# Editing a nanobody against a bacterial antibiotic biosynthesis monooxygenase

This site on a bacterial antibiotic biosynthesis monooxygenase mixes greasy side chains with charges of both signs. A nanobody must cover the nonpolar surface while finding partners for any polar groups it takes out of water. All structures and effects on binding described here come from computer prediction, not measurement.

Target sequence: MGIARQYVLKAAPGRGDELATALRALADRVRAVPGCEGVEILGDLADEHRFVLLERWASMEAHKRSADLLPKDSFAEVMSILGAKPEAANLTPLHSS

Starting nanobody: EVQLVESGGGLVQPGGSLRLSCVGSGRNFRYFAVGWYRQAPGQEPEFLARISSLGSTNYADSVKGRFTISRDLAKSTVYLQMDYLKPEDTAVYYCNAYKIREDDDAWGQGTQVTVSS

Backbone model:
Amino acid sequence: MGIARQYVLKAAPGRGDELATALRALADRVRAVPGCEGVEILGDLADEHRFVLLERWASMEAHKRSADLLPKDSFAEVMSILGAKPEAANLTPLHSS
Amino acid sequence: EVQLVESGGGLVQPGGSLRLSCVGSGRNFRYFAVGWYRQAPGQEPEFLARISSLGSTNYADSVKGRFTISRDLAKSTVYLQMDYLKPEDTAVYYCNAYKIREDDDAWGQGTQVTVSS
């Protein structure tokens, strides 16, 4: 059963562009993990520091295995740019057109 | 699999200083971001400071200039140096460790800080 993994990410003040760049590099690495079906990065039009990282996974198991398949420091650059703890959610797709 | 223990809380007079310690267990603690939060009775928890695995720091405006977060990787310890303490700083202080791929944060049990004459 396919799932989406969502992160809401807020850059530290003045670091929005830096976060966008780091997220693009992270997305390429995540996209290559077995079971990953896609990665989107969305910027908040009202808050230049707020981003959504949306990952599509073939299953919850595939997402959980990604923690072991990615290097342990894969998120270190992104996390160093954040001004707040990420908010994370596991979601089920209800409709796509 | 990361466990956290806070220490260093206590009673201090206004204007005094205190250093809190957060000792992390587990080989992977160095890859976690660590933050400090506090909660006074009847209040919502308040973010104070965070340090990334790479040493980047962030502070809440309410404590900037008075509180300093630091990290000693060799001792698996994150510190919160609190200077110029005020009665309003009275709260239970918690450390928190987070890494993006971990679903659950690790939290310590808290250490009480009381600023009173």
């Amino acid at each position: 059963m396919g799932i989406a993994r969502q992160y809401v990410l807020k850059a530290a003040p003045g670091r929005g562009d830096e976060l966008a760049t780091a997220l693009r590099a992270l997305a390429d690495r995540v996209r290559a993990v077995p079971g990953c079906e896609g990665v989107e990065i969305l910027g908040d039009l009202a808050d230049e520091h707020r981003f959504v990282l949306l990952e599509r996974w073939a299953s919850m198991e595939a997402h959980k295995r990604s923690a072991d398949l990615l290097p342990k420091d894969s998120f270190a650059e992104v996390m160093s740019i954040l001004g707040a703890k990420p908010e994370a959610a596991n979601l089920t797709p209800l409709h796509s057109s | 699999e990361v466990q956290l223990v806070e220490s260093g809380g206590g009673l201090v007079q206004p204007g005094g200083s205190l250093r809190l310690s957060c000792v992390g267990s587990g080989r992977n603690f160095r890859y976690f971001a660590v933050g400090w939060y506090r909660q006074a009775p009847g209040q919502e928890p308040e973010f104070l400071a965070r340090i990334s695995s790479l040493g980047s720091t962030n502070y809440a405006d309410s404590v900037k200039g008075r509180f300093t977060i630091s990290r000693d990787l060799a001792k698996s310890t994150v510190y919160l140096q609190m200077d110029y303490l005020k009665p309003e700083d009275t709260a239970v202080y918690y450390c928190n460790a987070y890494k993006i791929r971990e679903d659950d944060d690790a939290w310590g049990q808290g250490t009480q800080v009381t600023v009173s004459s």

Numbering runs sequentially along each chain, not by an antibody scheme. Initially, the binder's CDR1 loop meets target Lys72 and Asp73, CDR2 lies along the helix bearing target Ala76 and Ser80, and CDR3 reaches from target Arg5 and Tyr7 across to Lys85. Each round edits the working design, the best so far, and is compared with it.

## Round 1: p.Tyr98Phe/p.Lys99Asn

With p.Tyr98Phe/p.Lys99Asn in CDR3, the design ranks higher and becomes the working design. Phe98 keeps the tyrosine's contacts with target Met79, Lys85 and Pro86, so the hydroxyl seems dispensable. Lys99 only grazed target Met79, and Asn99 has no steady partner. Elsewhere, binder Asn58 meets target Gly83, the Ile100 backbone hydrogen-bonds to target Arg5, and Asp103 bonds to target Asn90. Neither edit can be credited alone.

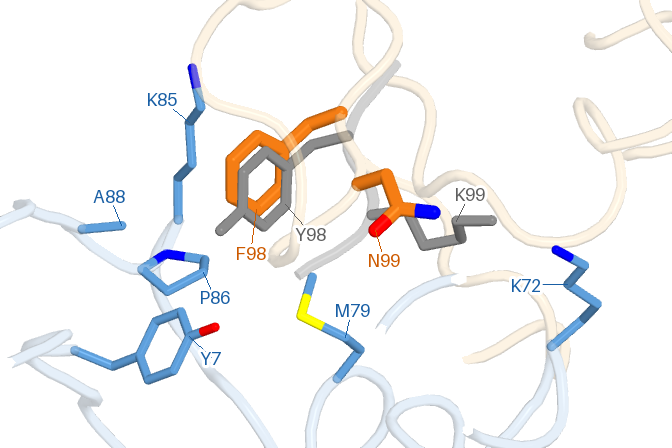
Edits p.Tyr98Phe/p.Lys99Asn, with old side chains gray, new ones orange and target residues, including Met79, Lys85 and Pro86, blue. Throughout, dashed lines are the polar contacts of just the one model drawn; the discussion ignores those that don't recur across predictions.

## Round 2: p.Tyr31Met/p.Asn96Ile

The pair p.Tyr31Met/p.Asn96Ile ranks far lower and is dropped. Tyr31 in CDR1 rested against target Lys72 and Asp73, while Asn96 in CDR3 brushed target Lys85. The variant cannot be docked reliably, so its contacts are unknown, and this round cannot separate the edits.

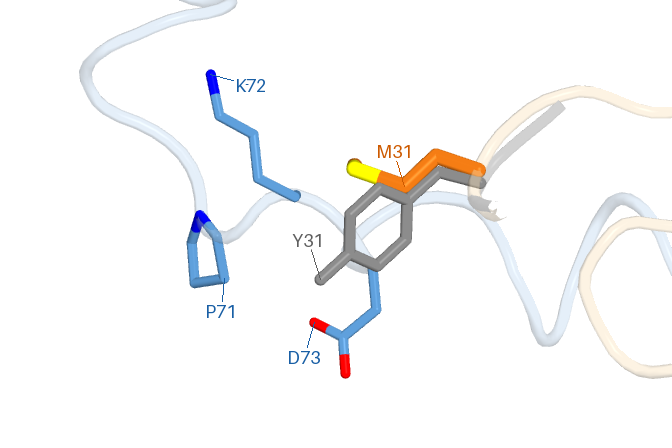
Edit p.Tyr31Met near target Lys72 and Asp73, with the variant laid onto the earlier pose.

## Round 3: p.Thr57Ala

In CDR2, p.Thr57Ala leaves the ranking essentially unchanged and is not kept. Neither side chain steadily contacts the target. Binder Asn58 loses touch with target Gly83, at no evident cost.

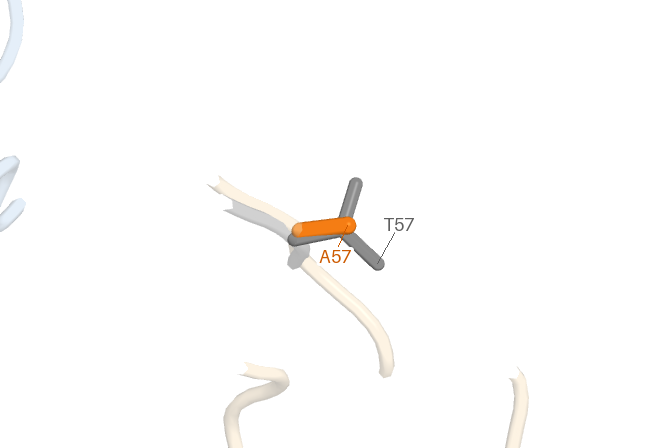
Edit p.Thr57Ala, with no target residue close enough to draw.

## Round 4: p.Leu54Ile

The CDR2 edit p.Leu54Ile is expected to reduce affinity sharply and is discarded. Leu54 spanned target Ala76 and Ser80, whereas Ile54 reaches only Ala76, and binder Ser56 loses its hydrogen bond to the target's Ser80 backbone. Isoleucine branches closer to the main chain, which probably spoils the fit against this helix.

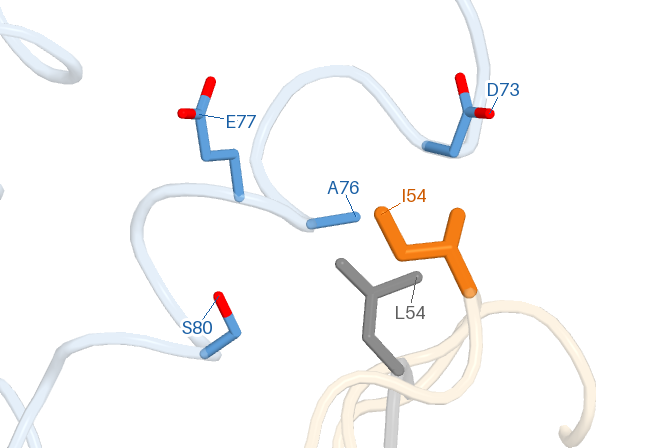
Edit p.Leu54Ile beside target Ala76 and Ser80.

## Round 5: p.Tyr31Met

Alone, p.Tyr31Met ranks far lower, and Tyr31 stays. Again the predicted placement is unreliable. This edit suffices to explain round 2, leaving the effect of Ile96 unknown. A flat ring with a polar tip plausibly suits target Lys72 and Asp73 better than flexible methionine does.

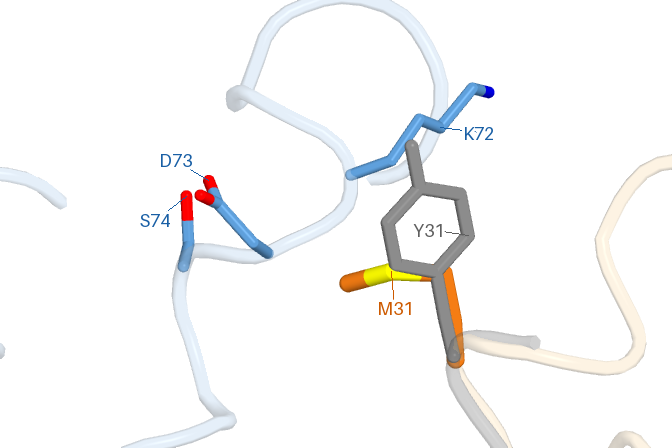
Edit p.Tyr31Met near target Lys72, Asp73 and Ser74, with the variant laid onto the earlier pose.

## Round 6: p.Asn58Glu

The ranking holds steady with p.Asn58Glu, which is set aside. Asn58 in CDR2 lay against target Gly83, while glutamate merely skims Gly83, Ala84 and Lys85. Despite the nearby lysine, no salt bridge forms.

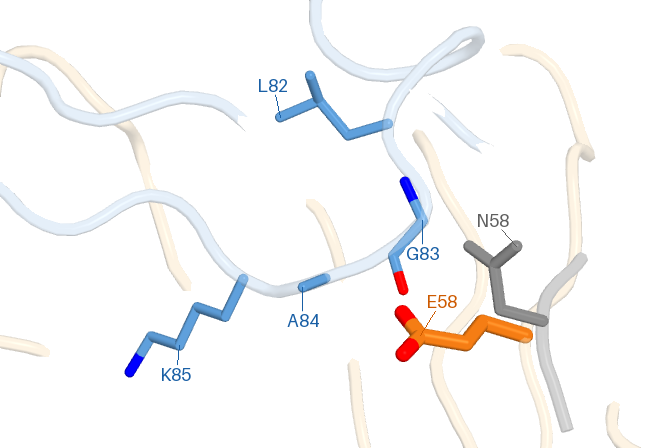
Edit p.Asn58Glu alongside target Gly83, Ala84 and Lys85.

## Round 7: p.Asp105Arg

Introducing p.Asp105Arg into CDR3 causes a large fall in rank, so Asp105 remains. A salt bridge with target Lys85 gives way to two neighboring positive charges, which likely repel. Binder Asn58 and Asp103 also let go of target Gly83 and Asn90, respectively.

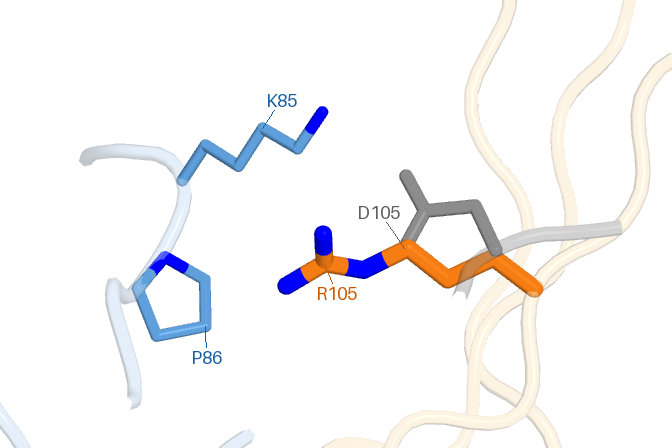
Edit p.Asp105Arg near target Lys85 and Pro86.

## Round 8: p.Asp103Ser

The edit p.Asp103Ser is expected to reduce affinity and is not adopted. Asp103 in CDR3 made a salt bridge with target Arg5 and a hydrogen bond with target Asn90. Short, neutral serine only grazes Arg5. Other contacts shift, with binder Arg101 trading target Ser66 for His63, but the lost charge pair is the likeliest cause.

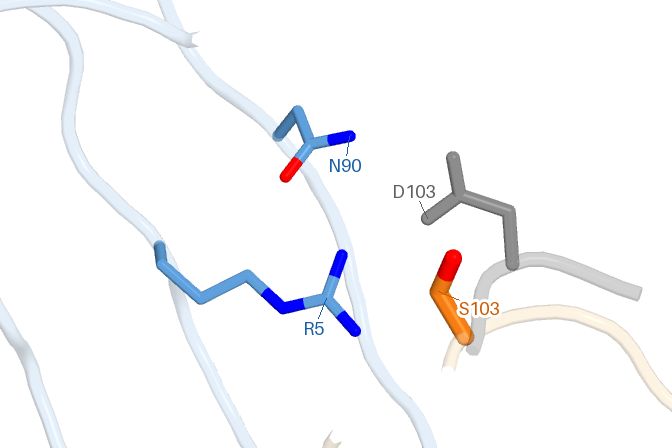
Edit p.Asp103Ser facing target Arg5 and Asn90.

## Round 9: p.Asp104Ile

The variant carrying p.Asp104Ile ranks higher and takes over as the working design. Neither residue at this CDR3 position has a steady target contact, so the effect may come through loop shape. Binder Asn96 gains a hydrogen bond to target Lys85 and Ile100 reaches target Ala88, while binder Asn58 and Asp103 release target Gly83 and Asn90.

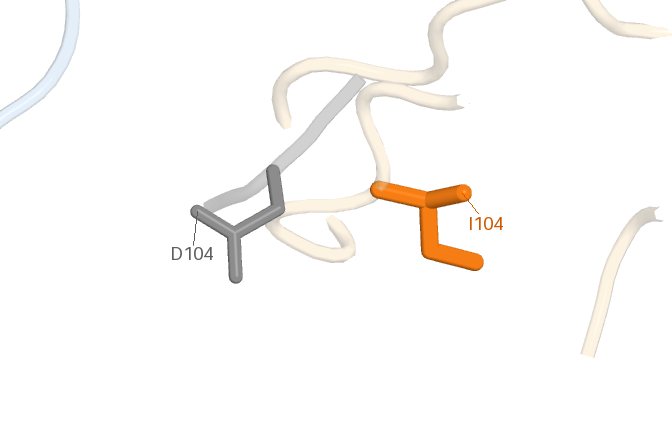
Edit p.Asp104Ile, with the old binder laid onto the new pose and no target residue close enough to draw.

## Round 10: p.Ala33Thr

In CDR1, p.Ala33Thr is expected to enhance affinity and joins the working design. Alanine had no steady partner, whereas the larger threonine lightly touches target Met79. Binder Ser52 meanwhile loses a hydrogen bond to target Ser80, so the contacts do not clearly explain the gain.

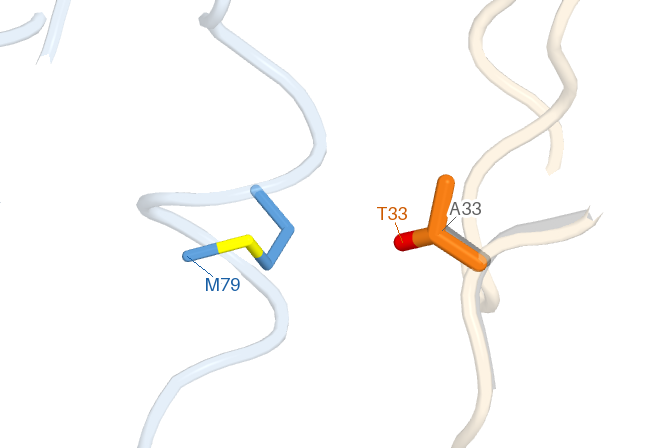
Edit p.Ala33Thr next to target Met79.

## Round 11: p.Ser53Phe/p.Asp105Ser

Together, p.Ser53Phe/p.Asp105Ser rank far lower, and neither is retained. Phe53 in CDR2 presses against target Ala76, which serine only skimmed, but binder Ser52 loses contact with target Ser80. Ser105 gives up the salt bridge to target Lys85, and binder Asn96 stops bonding to that lysine too. Either edit, or both, could be responsible.

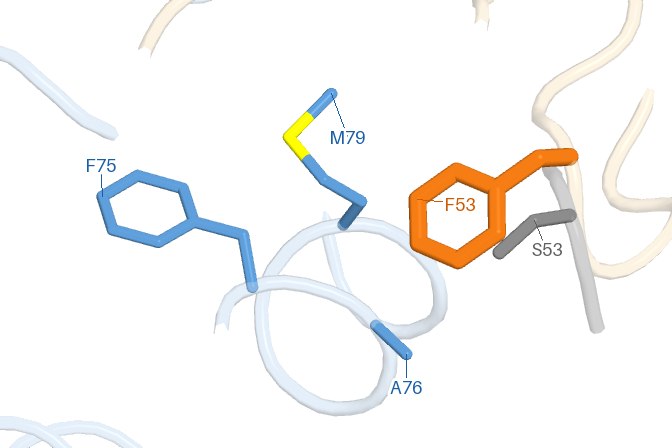
Edit p.Ser53Phe near target Phe75, Ala76 and Met79.

## Round 12: p.Ile100Phe

With p.Ile100Phe, the design ranks lower, so isoleucine stays. Ile100 in CDR3 nestled among target Tyr7, Phe75, Met79, Pro86 and Ala88. Phenylalanine preserves the backbone hydrogen bond to target Arg5 but, of those neighbors, keeps only Tyr7 and Pro86. The rigid ring apparently fits this hydrophobic patch poorly.

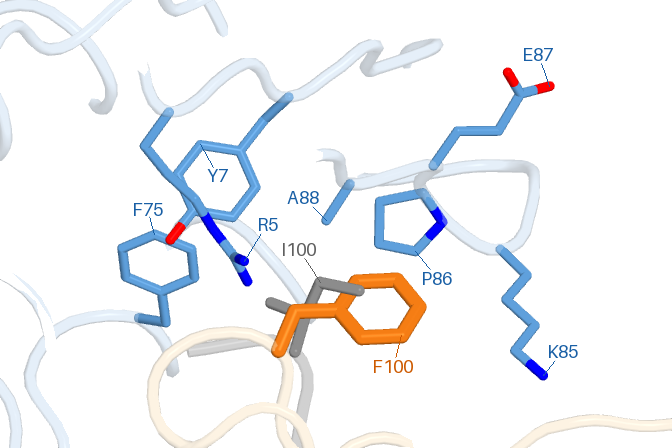
Edit p.Ile100Phe among target Arg5, Tyr7, Phe75 and Pro86.

## Round 13: p.Asp105Gln

The edit p.Asp105Gln ranks level with the working design and is not carried forward. Glutamine replaces the salt bridge to target Lys85 with a hydrogen bond, while binder Asn96 loses its own bond to that lysine. Read alongside arginine and serine, this suggests that position 105 needs a polar partner for Lys85, though not necessarily a charged one.

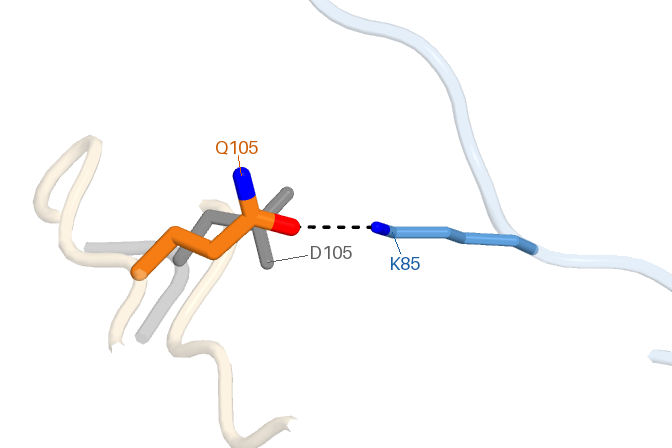
Edit p.Asp105Gln beside target Lys85.

## Round 14: p.Ser56Arg/p.Asn58Leu

The CDR2 pair p.Ser56Arg/p.Asn58Leu is expected to reduce affinity and is dropped. Arg56 still touches target Ser80 but loses serine's hydrogen bond to its backbone and brings positive charge near target Arg15. Leu58 settles against target Gly83, which asparagine only brushed. New hydrogen bonds from binder Arg50 and Ser52 do not rescue the pair. Repulsion is a plausible cause, but the edits are not tested separately.

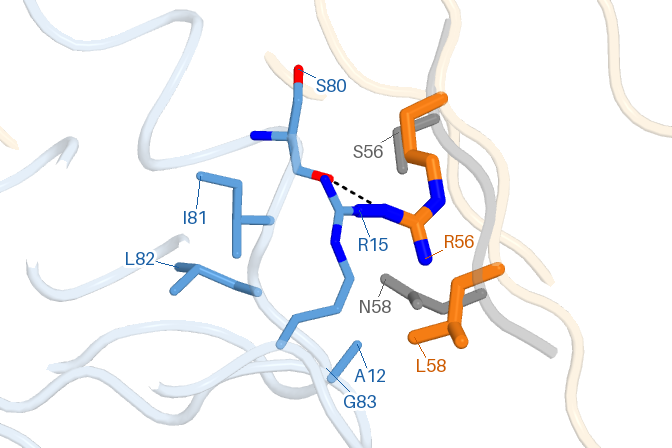
Edits p.Ser56Arg/p.Asn58Leu near target Arg15, Ser80 and Gly83.

## Round 15: p.Ile100Leu

Little changes in rank with p.Ile100Leu, and the working design stands. Leucine keeps the backbone bond to target Arg5 and contacts with target Tyr7, Phe75, Met79 and Pro86, missing only Ala88. The patch seems to accept either branched aliphatic shape more readily than phenylalanine's ring.

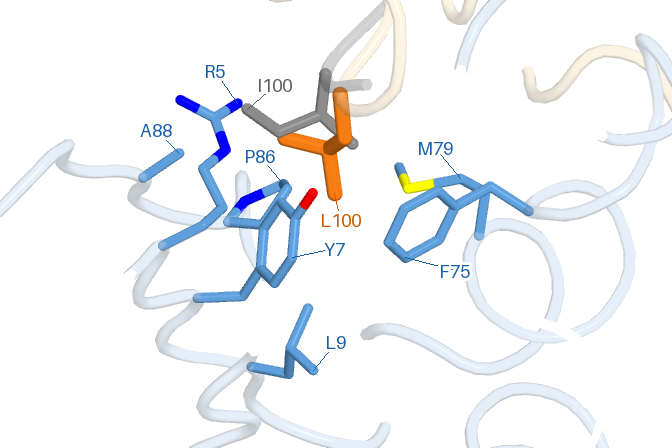
Edit p.Ile100Leu among target Tyr7, Phe75, Met79 and Pro86.

## Round 16: p.Arg101Gly

Removing a CDR3 side chain through p.Arg101Gly lowers the ranking, so arginine is retained. Arg101 formed a salt bridge with target Glu55, hydrogen-bonded to target Tyr7 and Ser66, and leaned against target Ala67 and Phe75. Glycine makes only faint contacts and may loosen the loop. A regained bond from binder Asp103 to target Asn90 does not compensate.

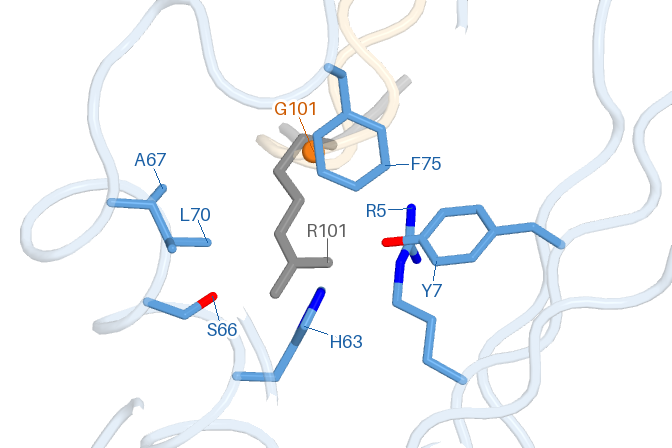
Edit p.Arg101Gly near target Tyr7, Ser66, Ala67 and Phe75.

## What this target wants from a binder

The best design carries p.Ala33Thr/p.Tyr98Phe/p.Lys99Asn/p.Asp104Ile. It ranks far higher than the start, and its interface is confidently predicted.

Final nanobody: EVQLVESGGGLVQPGGSLRLSCVGSGRNFRYFTVGWYRQAPGQEPEFLARISSLGSTNYADSVKGRFTISRDLAKSTVYLQMDYLKPEDTAVYYCNAFNIREDIDAWGQGTQVTVSS

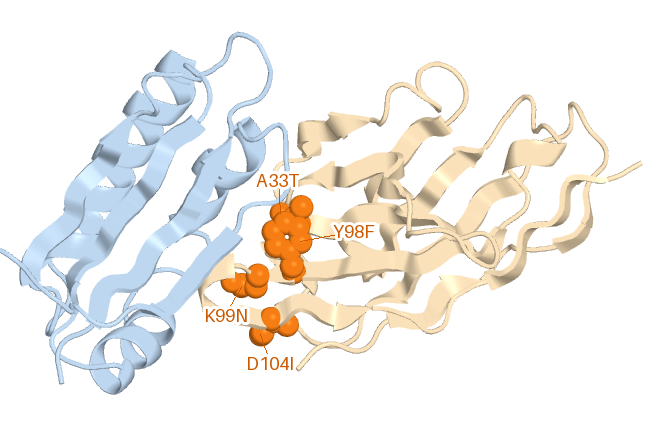
The final complex, with the target pale blue, the binder pale orange and side chains that differ from the start as orange spheres.

In CDR3, the predictions favor isoleucine or leucine at 100 for the target's hydrophobic patch, with Phe98 lying against target Lys85 and Pro86. Around them, they favor matched polar partners: Arg101 for target Glu55, Asp103 for target Arg5, and aspartate or glutamine at 105 for target Lys85.

In the other loops, they favor Tyr31 against target Lys72 and Asp73, Leu54 across target Ala76 and Ser80, and probably a small hydrogen-bonding residue at 56. Thr33 and Ile104 are also favored despite little or no direct contact, so positions beside the main contacts deserve exploring.

The predictions argue against methionine at 31, isoleucine at 54, phenylalanine at 100, stripping the charged side chains from 101 or 103, and positive charge near target Lys85 or, less certainly, Arg15.